Researcher: The residue that stands out at this site is a glutamate on a target helix, ringed by binder side chains. What are the two proteins?

Modeller: The target is a helix-turn-helix domain-containing protein from Aeromonas, possibly one domain of it. The binder is a 63-residue minibinder. Structures and outcomes alike are computed from models and interface scores; nothing here is measured.

Target sequence: MINAFEIDNNQAENIINIEEGYLTDVKAKEIKPAKLSETVSAFANSGGGDIYLGIEEDSRTGLRRWNGYADQEAANDVIHVLFNAHPFGNHLTFEFLSCENETGYVLHIIVKKLSTLLNLQKEKYL

Starting binder sequence: MTREELREVARQYSEEAEDLFDDFADHAPDDAVIVPEGDFIHFYYESDGNEIFLALNLEAYAN

Researcher: So where does that glutamate, Glu38, sit in the starting model?

Modeller: Between two parts of the binder. From binder helix 2, His27 hydrogen-bonds to it; from strand 2, Tyr45 and Ser47 do the same; from strand 3, Ile52 lies against it. Nearby, binder Phe24 covers target Pro33, Ala34 and Ser37, while binder Tyr61 reaches target His80.

Researcher: Start with I52M. Ile52, on strand 3, touches target Glu38, Ser41 and Ala42. What happens to binding in the I52M variant?

Modeller: It likely goes down. Met52 touches Ser37 and Glu38 but loses Ser41 and Ala42. The longer, more flexible chain may simply fill this spot less well. The starting design remains the running best.

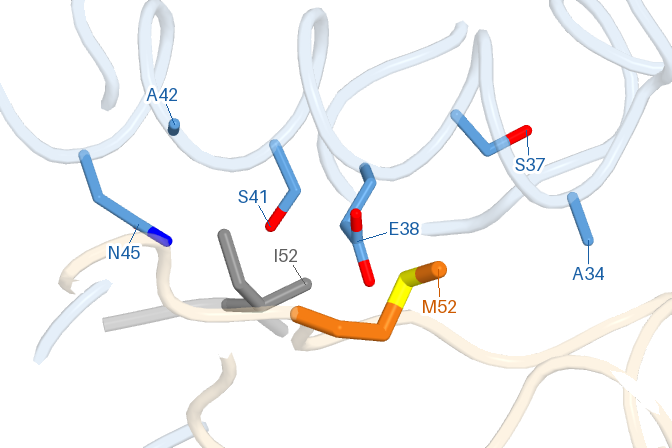
I52M, with the old side chain in gray, the new one in orange and target residues, including Glu38, Ser41 and Ala42, in blue. These views use one predicted model apiece and draw its polar contacts as dashes; some don't hold up in repeat predictions, and the text doesn't count them.

Researcher: Next, E16K on helix 2. Glu16 has no steady target contact, though target Asp77 is in the neighborhood. If E16K were adopted, would it be worth keeping for binding purposes?

Modeller: Yes, the prediction is that binding improves with it, so Lys16 is carried forward. Lys16 makes no steady contact either. A plausible reason is charge: a negative residue near Asp77 has become a positive one.

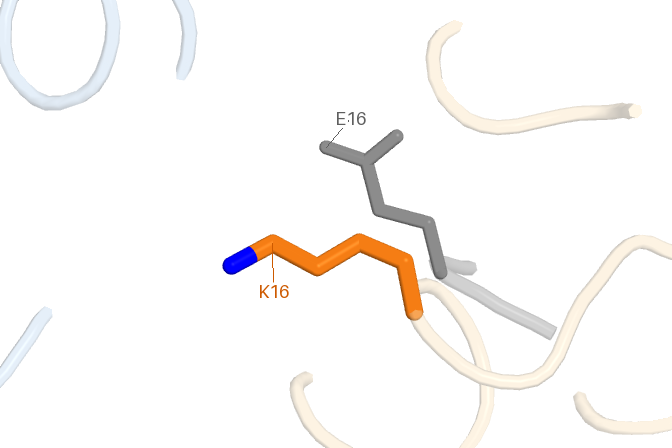
E16K on binder helix 2, where no target residue is close enough to be drawn.

Researcher: The next candidate is a pair, F24M/I52M. Phe24 covers target Pro33, Ala34 and Ser37, and Ile52 still touches Glu38, Ser41 and Ala42. If you tried both in the binder, what outcome for binding would you anticipate?

Modeller: A steep decline, by the prediction. Neither methionine can be placed with confidence, so there are no new contacts to describe. Losing an aromatic ring and a branched side chain together may leave the site poorly filled, but the pair can't say how much each mutation costs. The running best keeps Phe24 and Ile52.

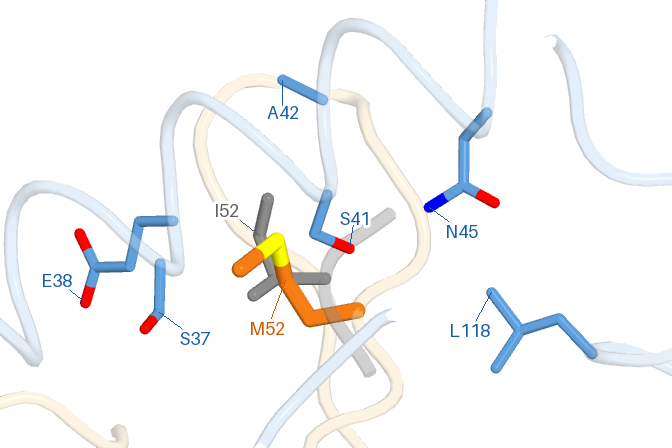
The I52M half of the F24M/I52M pair, near target Ser37, Glu38, Ser41 and Ala42.

Researcher: Then a ring at position 52: I52F, replacing the same contacts with Glu38, Ser41 and Ala42. How's binding affected by I52F?

Modeller: Negatively, the model predicts. Phe52 touches only Glu38. Around it, Asn50 loses Ala42, and the backbone hydrogen bonds from Glu51 to Asn45 and from Phe53 to Ser41 disappear. The ring is probably too bulky here. Ile52 stays.

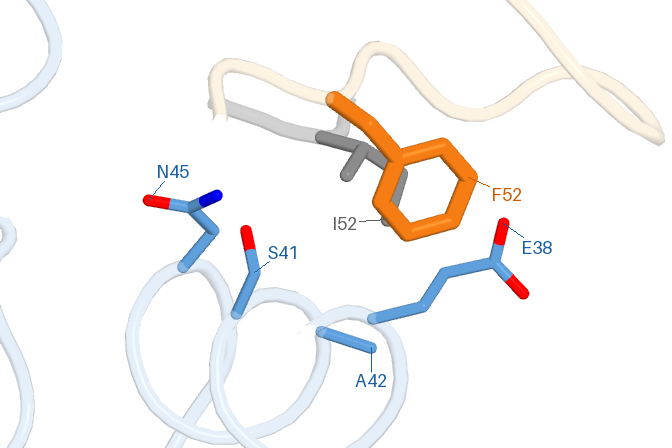
I52F beside target Glu38, Ser41, Ala42 and Asn45.

Researcher: Now E51D/L54I, both on strand 3. Glu51 has a backbone hydrogen bond to target Asn45 and a salt bridge with target Lys122; Leu54 touches target Ser37 and Phe88. Would E51D/L54I leave the binder binding the target any differently from the running best?

Modeller: Yes, more strongly, as predicted, and both mutations are carried forward. Asp51 keeps the backbone bond and the salt bridge, and Ile54 keeps Ser37 and Phe88. Elsewhere, binder Phe40 now meets target His86. These contacts don't clearly explain the gain, and the credit can't be divided between the two.

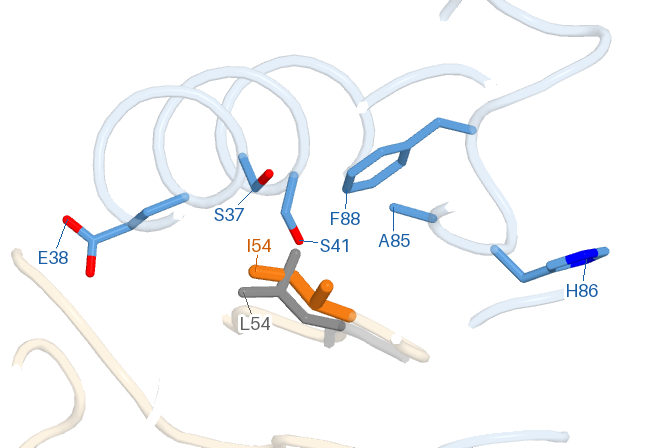
The L54I half of E51D/L54I, near target Ser37, His86 and Phe88.

Researcher: Take the new Ile54, which touches Ser37 and Phe88, and trim it: I54A. What happens to binding in that variant?

Modeller: It likely goes down. Ala54 has only marginal contact with Ser37 and His86, and Phe40 loses His86 as well. The likely cause is size: alanine is too small to cover this patch. Ile54 stays.

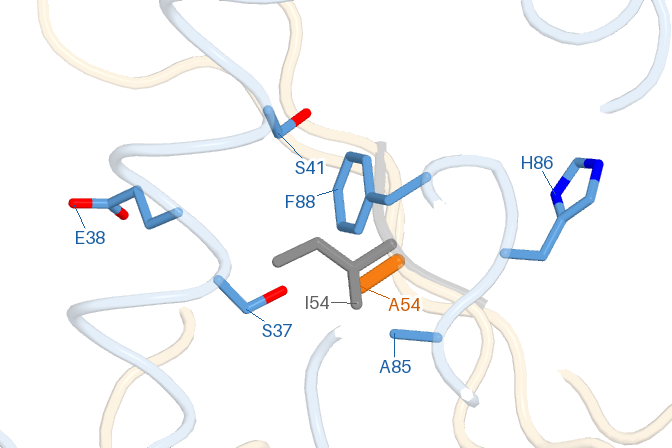
I54A near target Ser37, His86 and Phe88.

Researcher: Back to helix 2 with F24I. Phe24 still covers Pro33, Ala34 and Ser37. If F24I were adopted, would it be worth keeping for binding purposes?

Modeller: No, binding is predicted to decline sharply with it. Ile24 has no reliable placement in the model. Isoleucine is greasy too, so what is missing is probably the breadth of the aromatic ring. Phe24 stays.

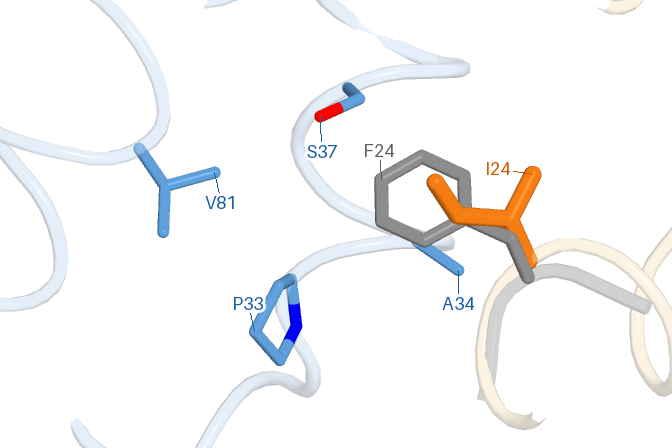
F24I near target Pro33, Ala34, Ser37 and Val81.

Researcher: A60S, in the loop after strand 3, where Ala60 rests on target Asn84. If you tried it in the binder, what outcome for binding would you anticipate?

Modeller: Essentially no change is expected. Ser60 still rests on Asn84, and its backbone hydrogen-bonds to target His80. That extra bond brings no predicted benefit, and the contacts don't say why. The running best keeps Ala60.

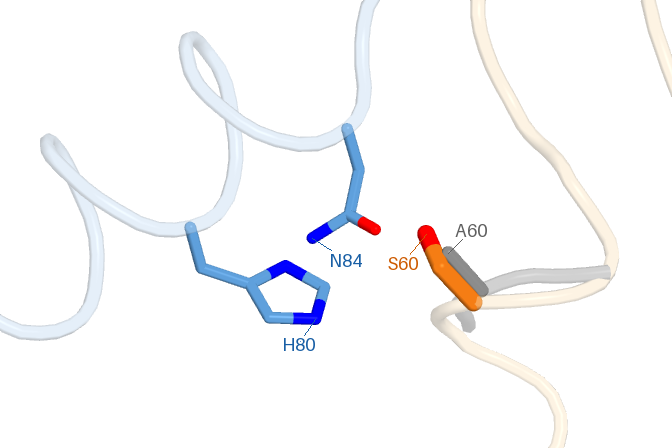
A60S near target His80 and Asn84.

Researcher: F53D, on strand 3. Phe53 touches target Pro87, Leu118, Gln121 and Tyr125, and its backbone hydrogen-bonds to Ser41. How's binding affected by F53D?

Modeller: Positively, in the prediction, so Asp53 is carried forward. It keeps the backbone bond to Ser41 and the contact with Pro87 but gives up the other three. Binder Glu37 and His42 also lose their contacts with target Lys124 and Tyr125. On contacts alone this looks like a loss, so they don't explain the gain.

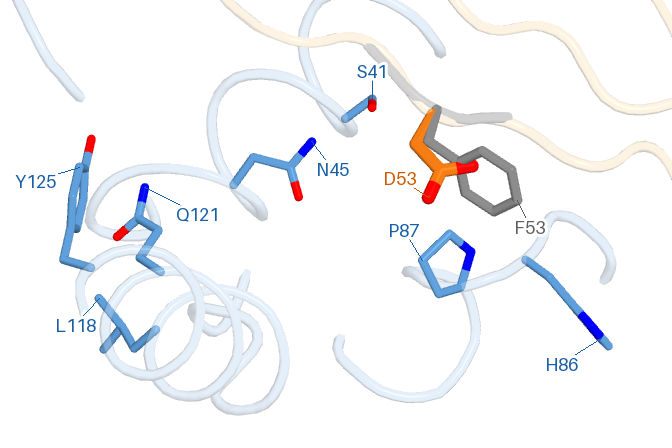
F53D near target Ser41, Pro87, Leu118, Gln121 and Tyr125.

Researcher: Does that position need a charge? D53Q would replace an aspartate that touches Pro87 and holds Ser41 through its backbone. Would D53Q leave the binder binding the target any differently from the running best?

Modeller: No, essentially no differently, by the prediction. Gln53 keeps both contacts. The negative charge itself therefore seems unimportant. Asp53 stays in the running best.

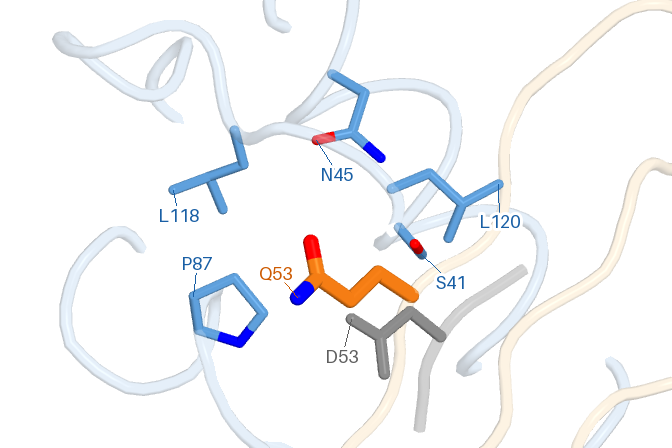
D53Q near target Ser41, Asn45 and Pro87.

Researcher: D51I, then. In the current model Asp51 is left with just its backbone hydrogen bond to Asn45. What happens to binding in the D51I variant?

Modeller: It likely stays put. Ile51 makes the same bond, which fits a position where the backbone does the work and the side chain matters little. Asp51 remains.

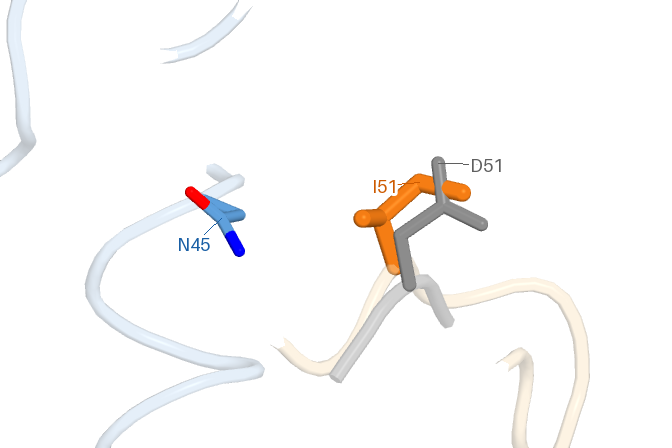
D51I beside target Asn45.

Researcher: N57A, near the end of strand 3, where Asn57 lies against target Asn84. If N57A were adopted, would it be worth keeping for binding purposes?

Modeller: Not especially; binding is predicted to barely change. Ala57 still meets Asn84, and the two share a backbone-to-backbone hydrogen bond. The asparagine side chain seems dispensable. Asn57 stays all the same.

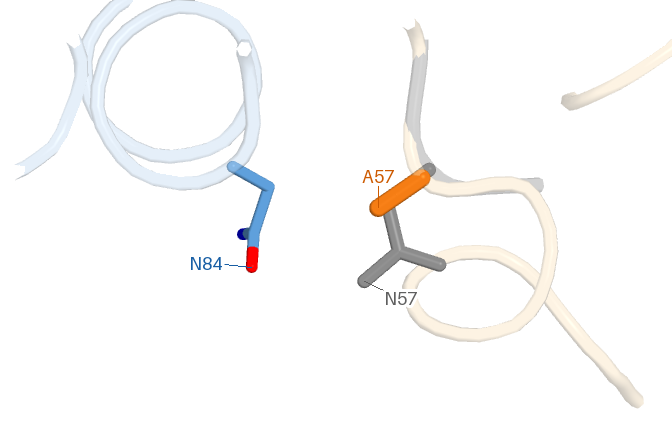
N57A beside target Asn84.

Researcher: Now the glutamate's partner on strand 2. Tyr45 both hydrogen-bonds to Glu38 and lies against it. If you tried Y45H in the binder, what outcome for binding would you anticipate?

Modeller: A decline, according to the model. His45 only grazes Glu38, and the backbone bonds from Asp51 to Asn45 and from Asp53 to Ser41 are lost too. The smaller ring probably can't replace tyrosine's contact. Tyr45 stays.

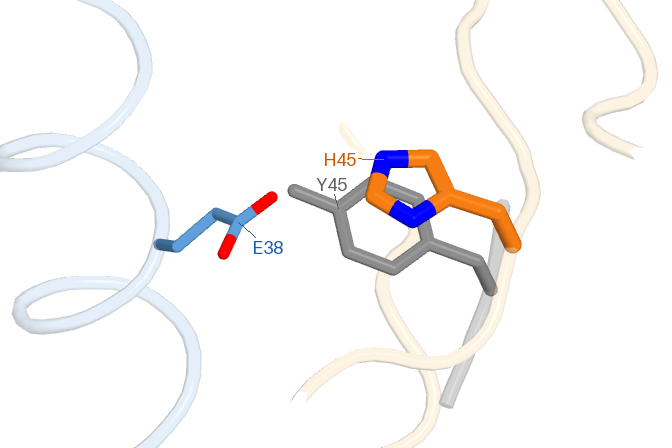
Y45H beside target Glu38.

Researcher: K16G/L20E, both on helix 2. Lys16 just brushes target Asp77, and Leu20 covers target Pro33 and Val81. How's binding affected by the pair?

Modeller: Negatively, and by a wide margin in the prediction. Gly16 touches nothing steadily. Glu20 keeps Val81 but loses Pro33 and puts a negative charge near Asp77. Repulsion there is a likely contributor, though the two mutations can't be separated. Lys16 and Leu20 stay.

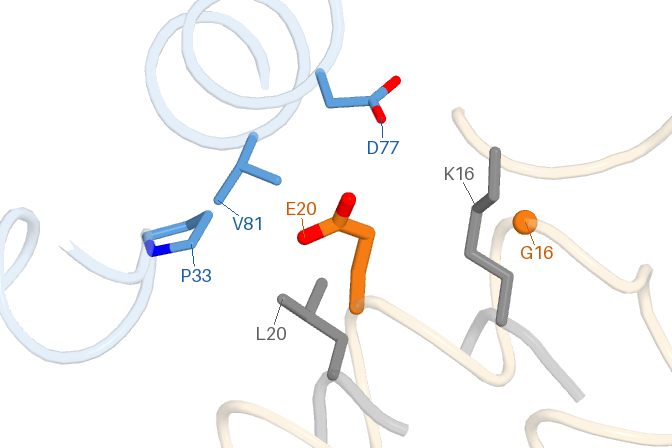
K16G/L20E near target Pro33, Asp77 and Val81.

Researcher: Y61V, in the loop near the binder's end. Tyr61 lies against target His80 and Val81. Would Y61V leave the binder binding the target any differently from the running best?

Modeller: Yes, far more weakly, as predicted. Val61 has only slight contact with His80 and Val81, and Ile54 loses Ser41. Valine is smaller and has no ring, which probably leaves those two residues poorly covered. Tyr61 stays.

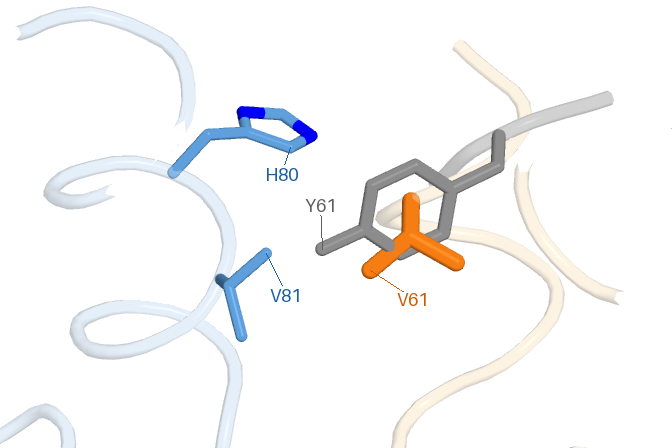
Y61V near target His80 and Val81.

Researcher: D53E/N57H next. Asp53 touches Pro87 and holds Ser41 through its backbone; Asn57 lies against Asn84. What happens to binding in this variant?

Modeller: It likely goes down. Glu53 keeps the backbone bond but loses Pro87, His57 still meets Asn84, and Ile54 loses Ser41. The lost contacts may contribute, but the pair doesn't show which mutation is to blame. Asp53 and Asn57 stay.

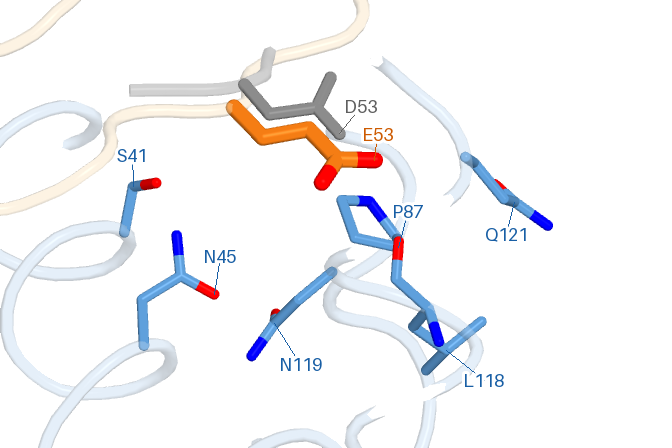
The D53E half of D53E/N57H, near target Ser41, Asn45 and Pro87.

Researcher: And A60Q, a longer polar side chain where Ala60 rests on Asn84. If it were adopted, would it be worth keeping for binding purposes?

Modeller: Not especially; the prediction is that binding barely changes. Gln60 still meets Asn84, while Asn57 loses it. One contact may offset the other. Ala60 stays.

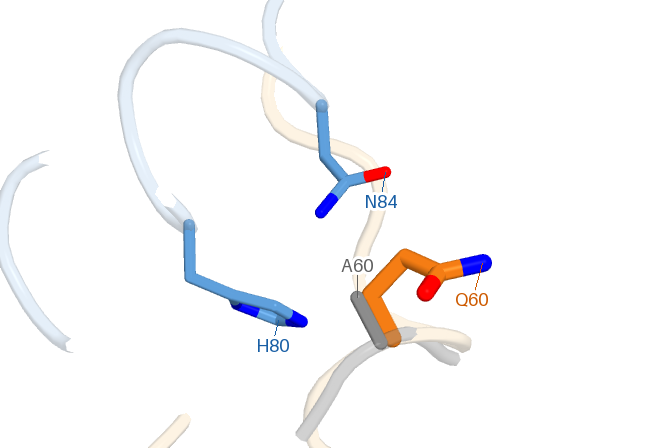
A60Q near target His80 and Asn84.

Researcher: Which design ends up as the overall best?

Modeller: The one carrying E16K, E51D, L54I and F53D. It is predicted to bind far better than the start, though whether it really binds is unknown.

Final binder sequence: MTREELREVARQYSEKAEDLFDDFADHAPDDAVIVPEGDFIHFYYESDGNDIDIALNLEAYAN

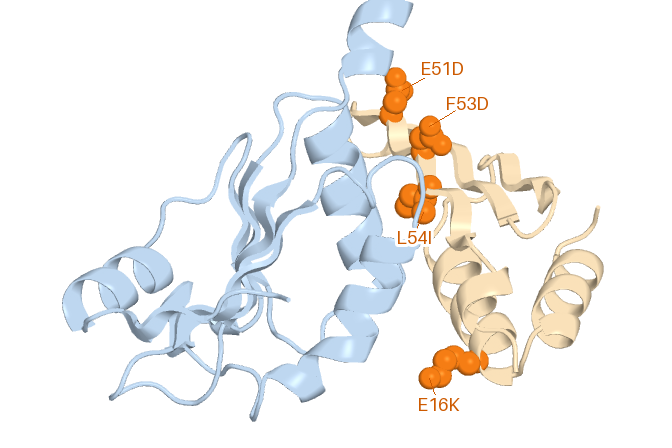
The whole final complex, target in pale blue and binder in pale orange, with the side chains that differ from the start as orange spheres.

Researcher: So what does this target want from a binder?

Modeller: The predictions favor an aromatic ring at binder position 24, over Pro33, Ala34 and Ser37; isoleucine there costs a lot. They favor tyrosine at 61, against His80 and Val81, and tyrosine at 45, which both touches and hydrogen-bonds to Glu38. Position 52 suits isoleucine, with methionine and phenylalanine both worse. Position 54 needs more bulk than alanine to cover Ser37 and Phe88; isoleucine serves, but its edge over leucine is unproven because L54I came with E51D.

Researcher: And where is there freedom, or danger?

Modeller: Position 53 does better with aspartate than phenylalanine, and glutamine does as well; glutamate is doubtful, having been tried only alongside N57H. Positions 51, 57 and 60 tolerate some change: isoleucine at 51, alanine at 57, serine or glutamine at 60. Near Asp77, avoid adding negative charge. Lysine is favored over glutamate at 16, and the pair with glutamate at 20 fares badly, though glycine at 16 may share the blame. His27 and Asp23, which hydrogen-bond to Glu38 and to the backbone of Ala34, were never varied, so keeping them is the cautious choice rather than a tested one.